Scientist: The target is the association domain of a calcium/calmodulin-dependent protein kinase II-like protein from Alphaproteobacteria: MPTEKIAALLDDWGAALASGDPARIADLYAPDAVLLPTASYQIRLEPGQIRRYFRDIMQRNPSARFMEVHSRVFETVGINSGIYTFTMHRDDGTPFDLVCRFTFVYLLFDEVWKIIEHHSSIMPDQV

The starting binder is a nanobody: EVQVVESGGGLVQPGGSLRLSCAASGFSLSFIVNDMAWYRQAPGNQHERVAIIGNGGSTDYPDSVKGRFTISRDNAKNTGYLQMNSLKSEDTAVYYCARLTFNLDNLKDADYWGQGTQVTVSS

This is the structural model for those sequences.
């Protein structure tokens, strides 16, 4: 039951990403969260940096599909690790995919899980 | 500097075949979005896309060439191909390879085109 709750947090994150509202997705992150984003080499250490990152990528109308998920819970710490695929859109509306690996680390604050660490990296090229 | 170079064009009789190649260089290994497309332009016409292939191998073709043209790619060689079979005089055009990429630094599209290779189908 606890691991199912941690896994379900990905649904909230995916819906927030697809919403086009950068404040909604940024609110899932704790105030001191660290984001190592897929589409930027800059680590984001402050809430405004995280919100601006999502504002920028939301111009590409992103959505995410979770391909593989491994959920673990350690008292007040939750971890989701796996593979997700982003669908994003070119300026002319043509879709394209980005396959990435992720780790989300959550901490429980007063019965609410918040992201304290998020790492996203491009899947290695196997060709 | 990114370079895209087509080859394999030429003169062929109706019903014949040609295989075009699209070699590219200068892309970073971190460019995972690098779709390849072939376009053609005949005199007096606008560009027409005749094939597209994504990094994962998905393809799409317009009805005018479907079943006759096959796009493929060899990611290890950073090279793509257009196999054109059952060629018709209406296929006569300059064929351009395009690499449709996404720039990770600024989250923008970046398209790179070759100079084109002439395909002429006549008896």
């Amino acid at each position: 039951m606890p691991t199912e709750k941690i896994a379900a947090l990905l649904d909230d994150w995916g819906a927030a990403l697809a919403s086009g509202d950068p404040a909604r997705i940024a609110d899932l992150y704790a105030p001191d969260a660290v984001l190592l984003p897929t589409a930027s080499y800059q680590i984001r250490l402050e809430p405004g940096q995280i919100r601006r990152y999502f504002r920028d990528i939301m111009q590409r109308n992103p959505s995410a599909r979770f391909m593989e998920v491994h959920s673990r819970v350690f008292e007040t710490v939750g971890i989701n690790s796996g593979i997700y695929t982003f669908t994003m859109h070119r300026d002319d509306g043509t879709p394209f995919d980005l396959v990435c690996r992720f780790t989300f680390v959550y901490l429980l604050f007063d019965e609410v899980w918040k992201i304290i660490e998020h790492h996203s990296s491009i899947m290695p090229d196997q060709v | 500097e990114v370079q895209v170079v087509e080859s394999g064009g030429g003169l062929v009789q109706p019903g014949g075949s040609l295989r075009l190649s699209c070699a590219a260089s200068g892309f970073s290994l971190s460019f995972i979005v690098n779709d390849m497309a072939w376009y053609r332009q005949a005199p007096g016409n606008q560009h027409e896309r005749v094939a597209i292939i994504g990094n994962g191998g998905s393809t799409d073709y317009p009805d005018s060439v479907k079943g006759r043209f096959t796009i493929s790619r060899d990611n290890a060689k950073n090279t793509g191909y257009l196999q054109m079979n059952s060629l018709k005089s209406e296929d006569t055009a300059v064929y351009y390879c395009a690499r449709l990429t996404f720039n990770l630094d600024n989250l923008k599209d970046a398209d790179y085109w070759g100079q084109g290779t002439q395909v002429t189908v006549s008896s």

Where does it sit?

Colleague: Across the target's strand residues R90, F96 and I122, a helix carrying D56, I57 and R60, and nearby loops. The structures and the effects on binding all come from computation, with nothing measured.

Scientist: What does D35M do in the binder?

Colleague: D35, in CDR1, has no stable contact with the target. Replacing it is expected to enhance affinity greatly. M35 lies against target R90 and F96, and binder N55 gains a hydrogen bond to the backbone of target D97. A flexible, nonpolar side chain probably suits the aromatic ring and the arginine's hydrocarbon stem. This becomes the working design.

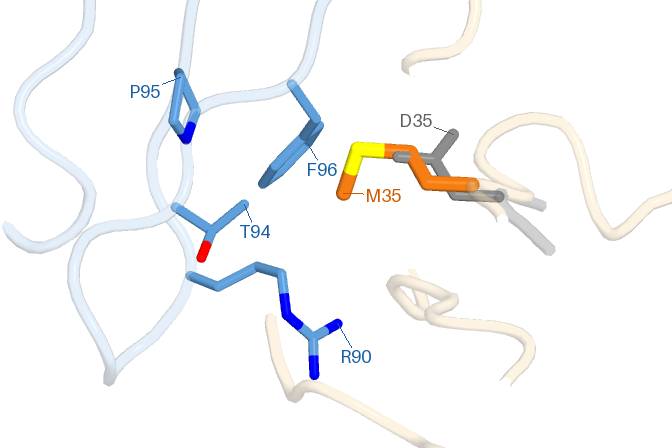
D35M near target R90 and F96, with the old side chain gray, the new one orange and target residues blue. Here and below, any dashes link polar atoms that lie close in one sampled model; the discussion ignores those that don't recur across predictions.

Scientist: And adding T101V+D105W?

Colleague: Both are in CDR3. T101 makes a backbone hydrogen bond to target R90, while D105 has no steady partner. The pair is predicted to be helpful and joins the working design. V101 keeps that bond, and W105 rests on target A39, S40 and Y41, hydrogen-bonding to Y41. Covering this loop may explain the gain, though this design doesn't separate the substitutions.

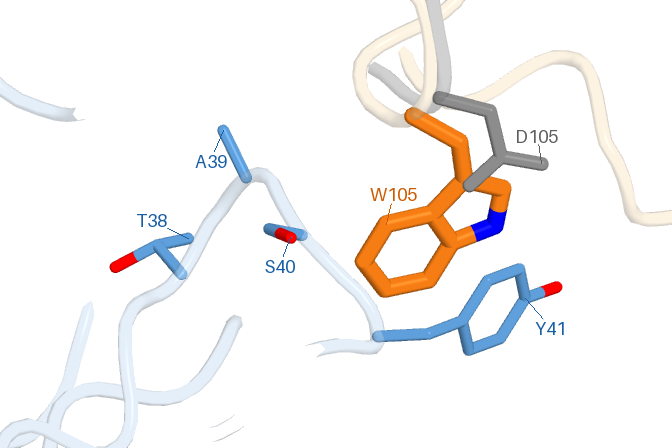
D105W beside target A39, S40 and Y41.

Scientist: What about W105T?

Colleague: That replaces the tryptophan on the target's A39 to Y41 loop, and is expected to reduce affinity sharply. T105 makes no lasting contact. Threonine is probably too small to cover the surface the indole ring reaches, so W105 stays.

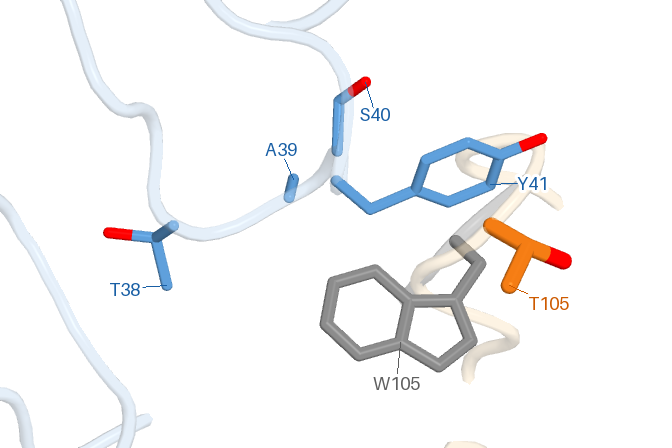
W105T beside target A39, S40 and Y41.

Scientist: How does N55S+L104I+D109T+D111S fare?

Colleague: N55, in CDR2, bonds to the backbone of target D97. In CDR3, L104 touches target A39 and I122, D109 forms salt bridges with target R60 and R90, and D111 also pairs with R90. The combination is predicted to be very harmful and is dropped. The binder can't be placed reliably. Losing both negative charges facing the arginines is a plausible cause, but any of the substitutions could contribute.

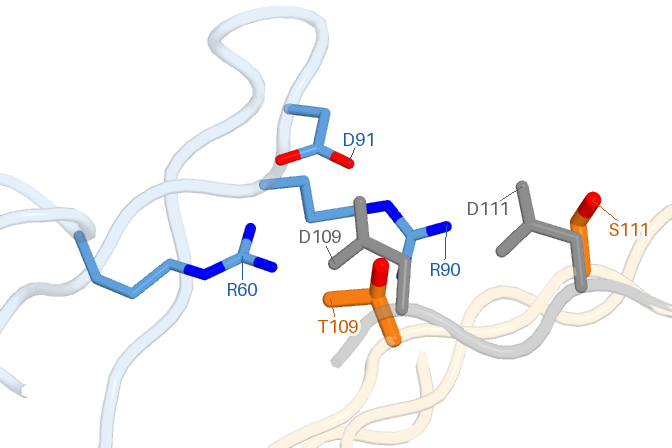
D109T+D111S overlaid on the earlier pose, near target R60, R90 and D91.

Scientist: Suppose the aspartates return, with M35D+W105D?

Colleague: M35 contacts target R90 and F96, and W105 covers the target's Y41 loop. Reverting them is expected to reduce affinity greatly, so both stay. D35 now forms a salt bridge with R90 and D105 touches Y41, but binder N55 loses its hydrogen bond. The new charge pair apparently can't replace the lost nonpolar packing.

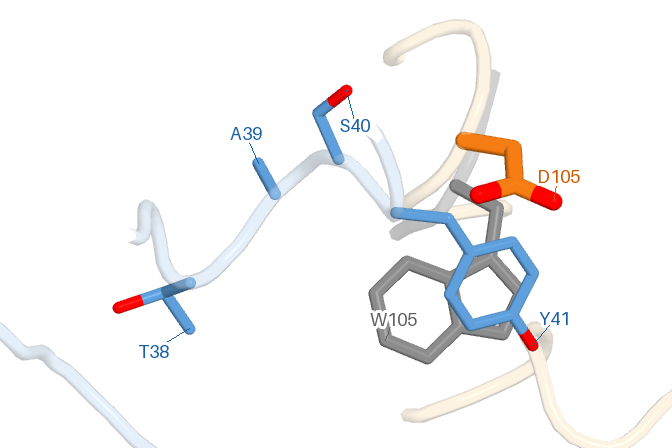
W105D beside target A39, S40 and Y41.

Scientist: What happens with L100W+D109K?

Colleague: L100, in CDR3, leans on target R90, and D109 pairs with target R60 and R90. This design is predicted to be very harmful and is set aside, with no dependable pose emerging. Lysine may repel the arginines, and tryptophan may crowd the same spot.

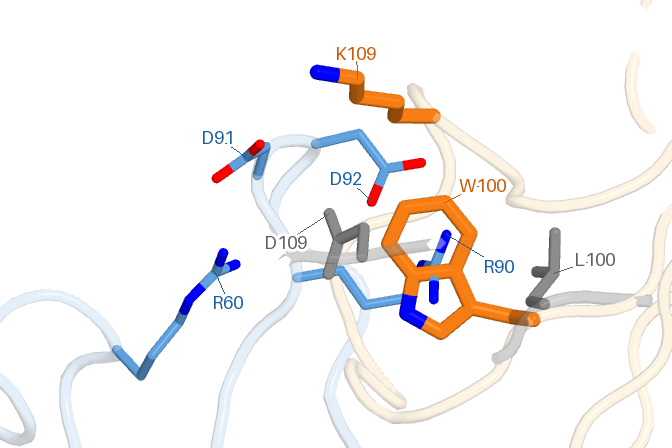
L100W+D109K overlaid on the earlier pose, near target R60, R90 and D91.

Scientist: And N103D?

Colleague: N103 sits in CDR3 without a steady target contact. The substitution is predicted to be harmful, so the working design is unchanged. D103 has no partner either, and the contacts don't explain the result.

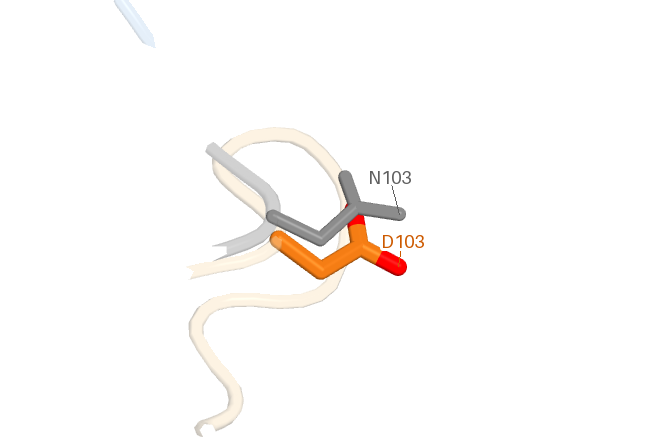
N103D, with no target residue close enough to draw.

Scientist: What comes of V101K+L107K?

Colleague: V101 has its backbone bond to target R90. L107, also in CDR3, nestles against target D56 and I57 and makes a backbone hydrogen bond to R60. The lysines are expected to reduce affinity severely and aren't kept. The pose is uncertain, but extra positive charge near the arginines and loss of leucine's fit could both matter.

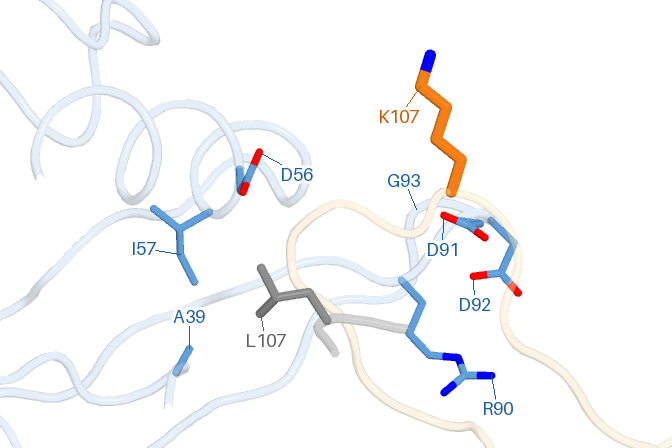
L107K overlaid on the earlier pose, with target D56, I57 and R90.

Scientist: What about I32K, in CDR1?

Colleague: I32 makes a hydrophobic contact with target I122. Lysine there is predicted to be harmful, and I32 stays. K32 has no stable contact, probably because its charged tip favors water over that nonpolar patch.

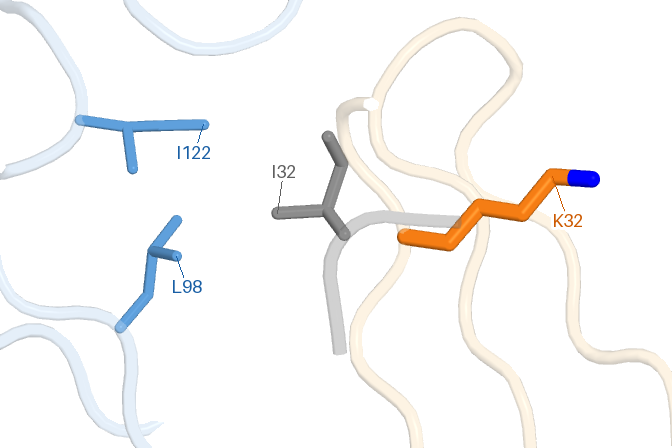
I32K near target L98 and I122.

Scientist: How about M35E+L107H?

Colleague: M35 lies on target R90 and F96, and L107 on target D56 and I57. Changing both is predicted to be very harmful, so neither substitution is adopted. No convincing pose results. Making both hydrophobic contacts more polar may make them costlier to bury.

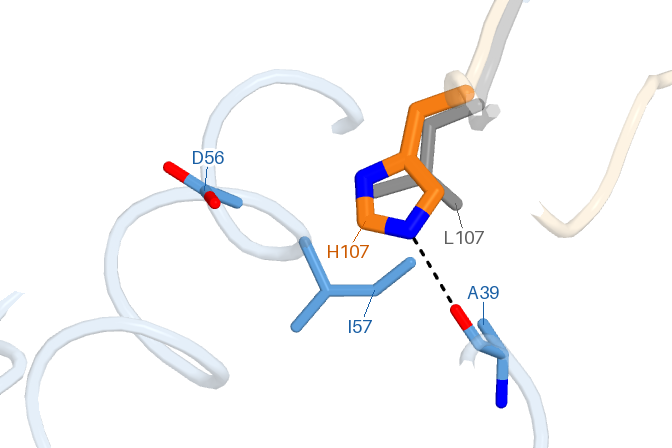
L107H near target A39, D56 and I57.

Scientist: And I32V+I52L+N55S+F102Y?

Colleague: I32 touches target I122. In CDR2, I52 grazes target T94 and N55 bonds to target D97, while F102 in CDR3 sits against target R60 and F96. Together the substitutions are expected to reduce affinity greatly, and they are dropped. Without a trustworthy pose the cause is unclear, but chemically modest substitutions need not be harmless in combination.

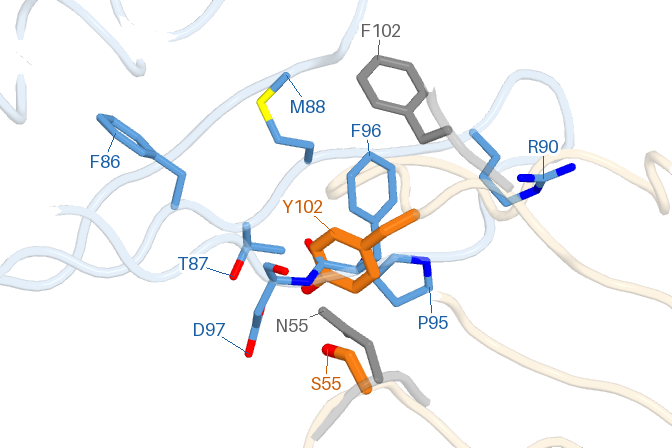
N55S+F102Y overlaid on the earlier pose, near target M88, F96 and D97.

Scientist: What does N34D do?

Colleague: N34, in CDR1, has no consistent target partner. Aspartate is predicted to be harmful there and isn't kept. It also lacks a partner, so the contacts offer no explanation.

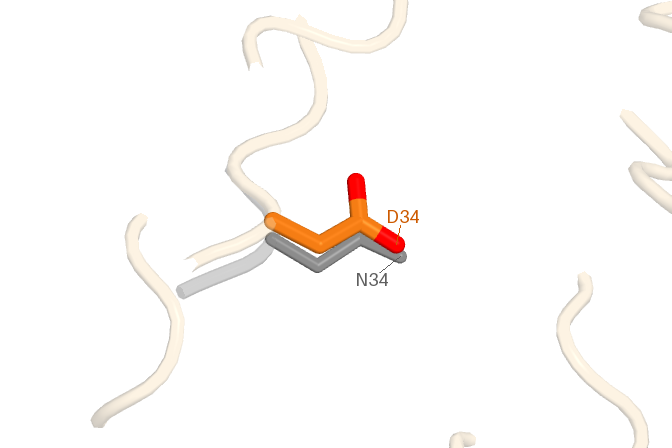
N34D, with no target residue near enough to show.

Scientist: What if the substitution is M35I?

Colleague: Methionine reaches both target R90 and F96. Isoleucine is expected to reduce affinity, so M35 remains. I35 touches only F96, and binder D109 loses its salt bridge to R90. This suggests that the position needs reach and flexibility as well as nonpolar character.

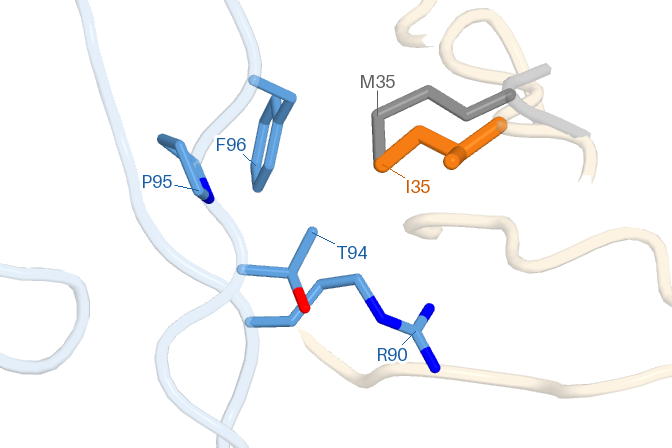
M35I near target R90 and F96.

Scientist: And D109W?

Colleague: Besides pairing with target R60 and R90, D109 hydrogen-bonds to the backbone of target D91, although that puts like charges close together. Tryptophan is predicted to be very harmful, and D109 stays. The binder has no reliable placement. The small carboxylate's interactions probably outweigh any repulsion from D91, and the bulky ring may also fit poorly.

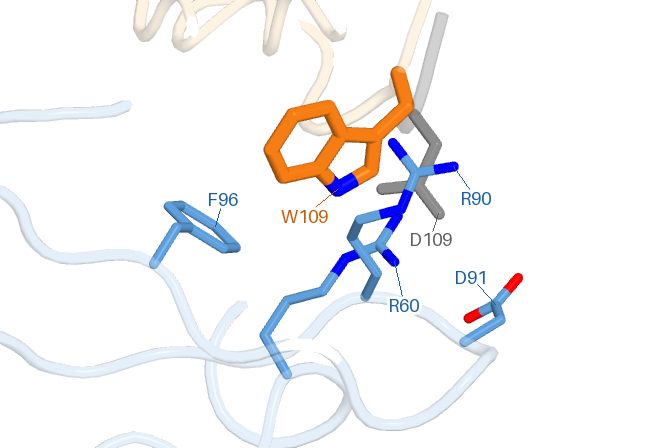
D109W near target R60, R90 and D91.

Scientist: How does D111T compare?

Colleague: D111 forms a salt bridge with target R90. Replacing it is expected to reduce affinity, so the working design keeps it. T111 hydrogen-bonds to R90, as does the backbone of binder A110, and binder D109 gains contact with target D91. However, R90 loses its packing with binder M35 and its salt bridge with D109. Neutral hydrogen bonds seem an incomplete substitute for the charged network.

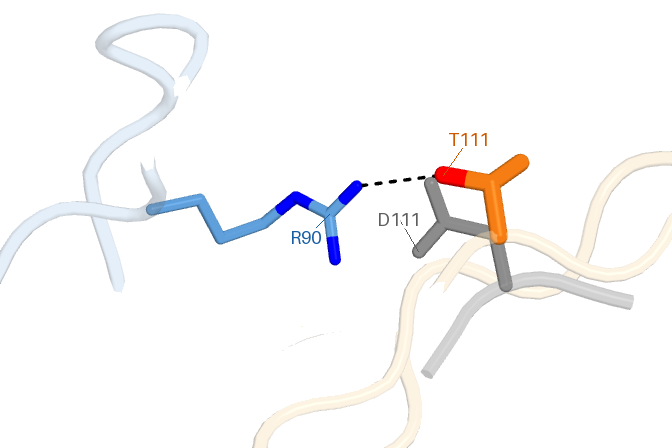
D111T beside target R90.

Scientist: What about G54L+G56L+N103D+A110Y?

Colleague: Neither the CDR2 glycines nor N103 and A110 in CDR3 contact the target steadily. The set is predicted to be helpful and becomes part of the working design. L56 lies against target D97 and Q126, L54 brushes target T94 and P95, Y110 just reaches target R90, and D103 has no partner. Binder M35, N55 and D109 gain packing with target T94, F96 and D91, respectively, while binder L104 leaves target I122. A broader interface may be the reason, but no single substitution can be credited, and N103D alone is predicted to be harmful.

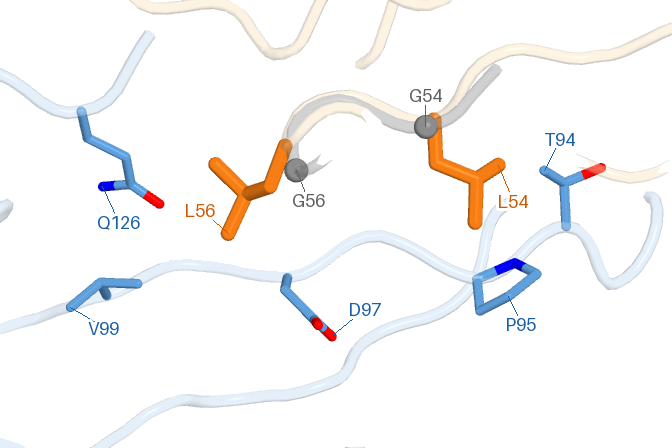
G54L+G56L near target T94, P95, D97 and Q126.

Scientist: From there, what does F102N+D109L do?

Colleague: F102 rests on target R60 and F96, while D109 pairs with R60 and touches target R90 and D91. The substitutions are expected to reduce affinity steeply and are discarded. The pose is unresolved, perhaps because R60 loses both an aromatic neighbor and a charge partner.

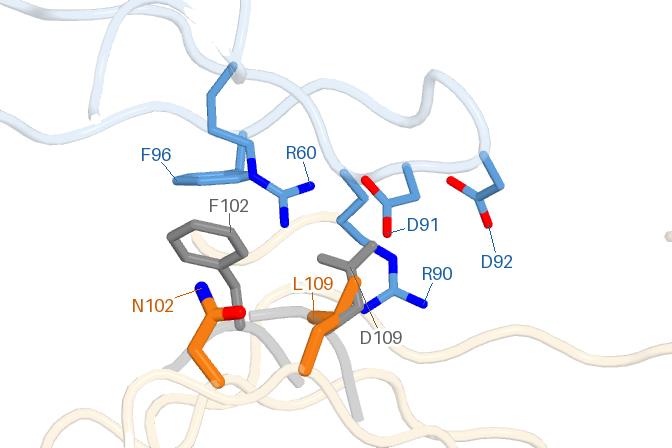
F102N+D109L overlaid on the earlier pose, near target R60, R90 and F96.

Scientist: And F31G+M35E?

Colleague: In CDR1, F31 touches target I122, and M35 contacts target R90, T94 and F96. This pair is predicted to be very harmful and isn't adopted. G31 makes no steady contact. E35 forms a salt bridge with R90, but binder D111 loses its own, and binder L100 trades packing on R90 for a backbone hydrogen bond. Binder N55 leaves target F96, while binder L56 and L104 gain contact with target V99 and A39, respectively. These gains probably can't offset the lost hydrophobic packing.

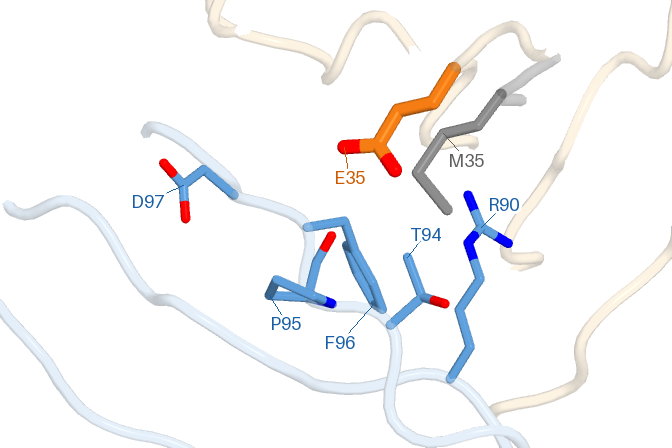
M35E near target R90, T94 and F96.

Scientist: Which design comes out best overall?

Colleague: The one carrying D35M+G54L+G56L+T101V+N103D+D105W+A110Y. Its interface is confidently modelled, and its substitutions are expected to enhance affinity greatly over the start: EVQVVESGGGLVQPGGSLRLSCAASGFSLSFIVNMMAWYRQAPGNQHERVAIILNLGSTDYPDSVKGRFTISRDNAKNTGYLQMNSLKSEDTAVYYCARLVFDLWNLKDYDYWGQGTQVTVSS

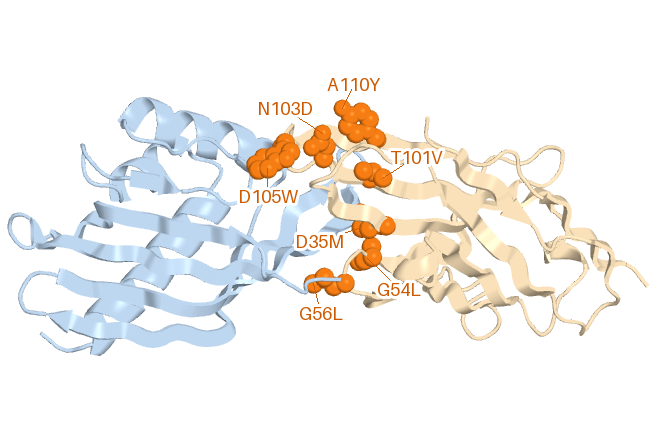
The final complex, with the target pale blue, the binder pale orange and side chains that differ from the start as orange spheres.

Scientist: So what does this target want from a binder?

Colleague: The predictions favor acidic side chains facing target R60 and R90, surrounded by hydrophobic packing. Single substitutions give the clearest support for aspartates at binder positions 109 and 111, a flexible methionine at 35 reaching target R90 and F96, and a broad tryptophan at 105 on the target's Y41 loop. They also favor isoleucine over lysine at 32.

Binder F31, L56, L100, F102 and L107 add nonpolar packing, and N55 adds a hydrogen bond, though the evidence for these comes only from combined substitutions.

The predictions argue against removing the acids at 109 and 111, shrinking W105, or putting a short branched or acidic residue at 35, even when it forms a salt bridge. The combined substitutions also suggest avoiding lysines near the target's arginines.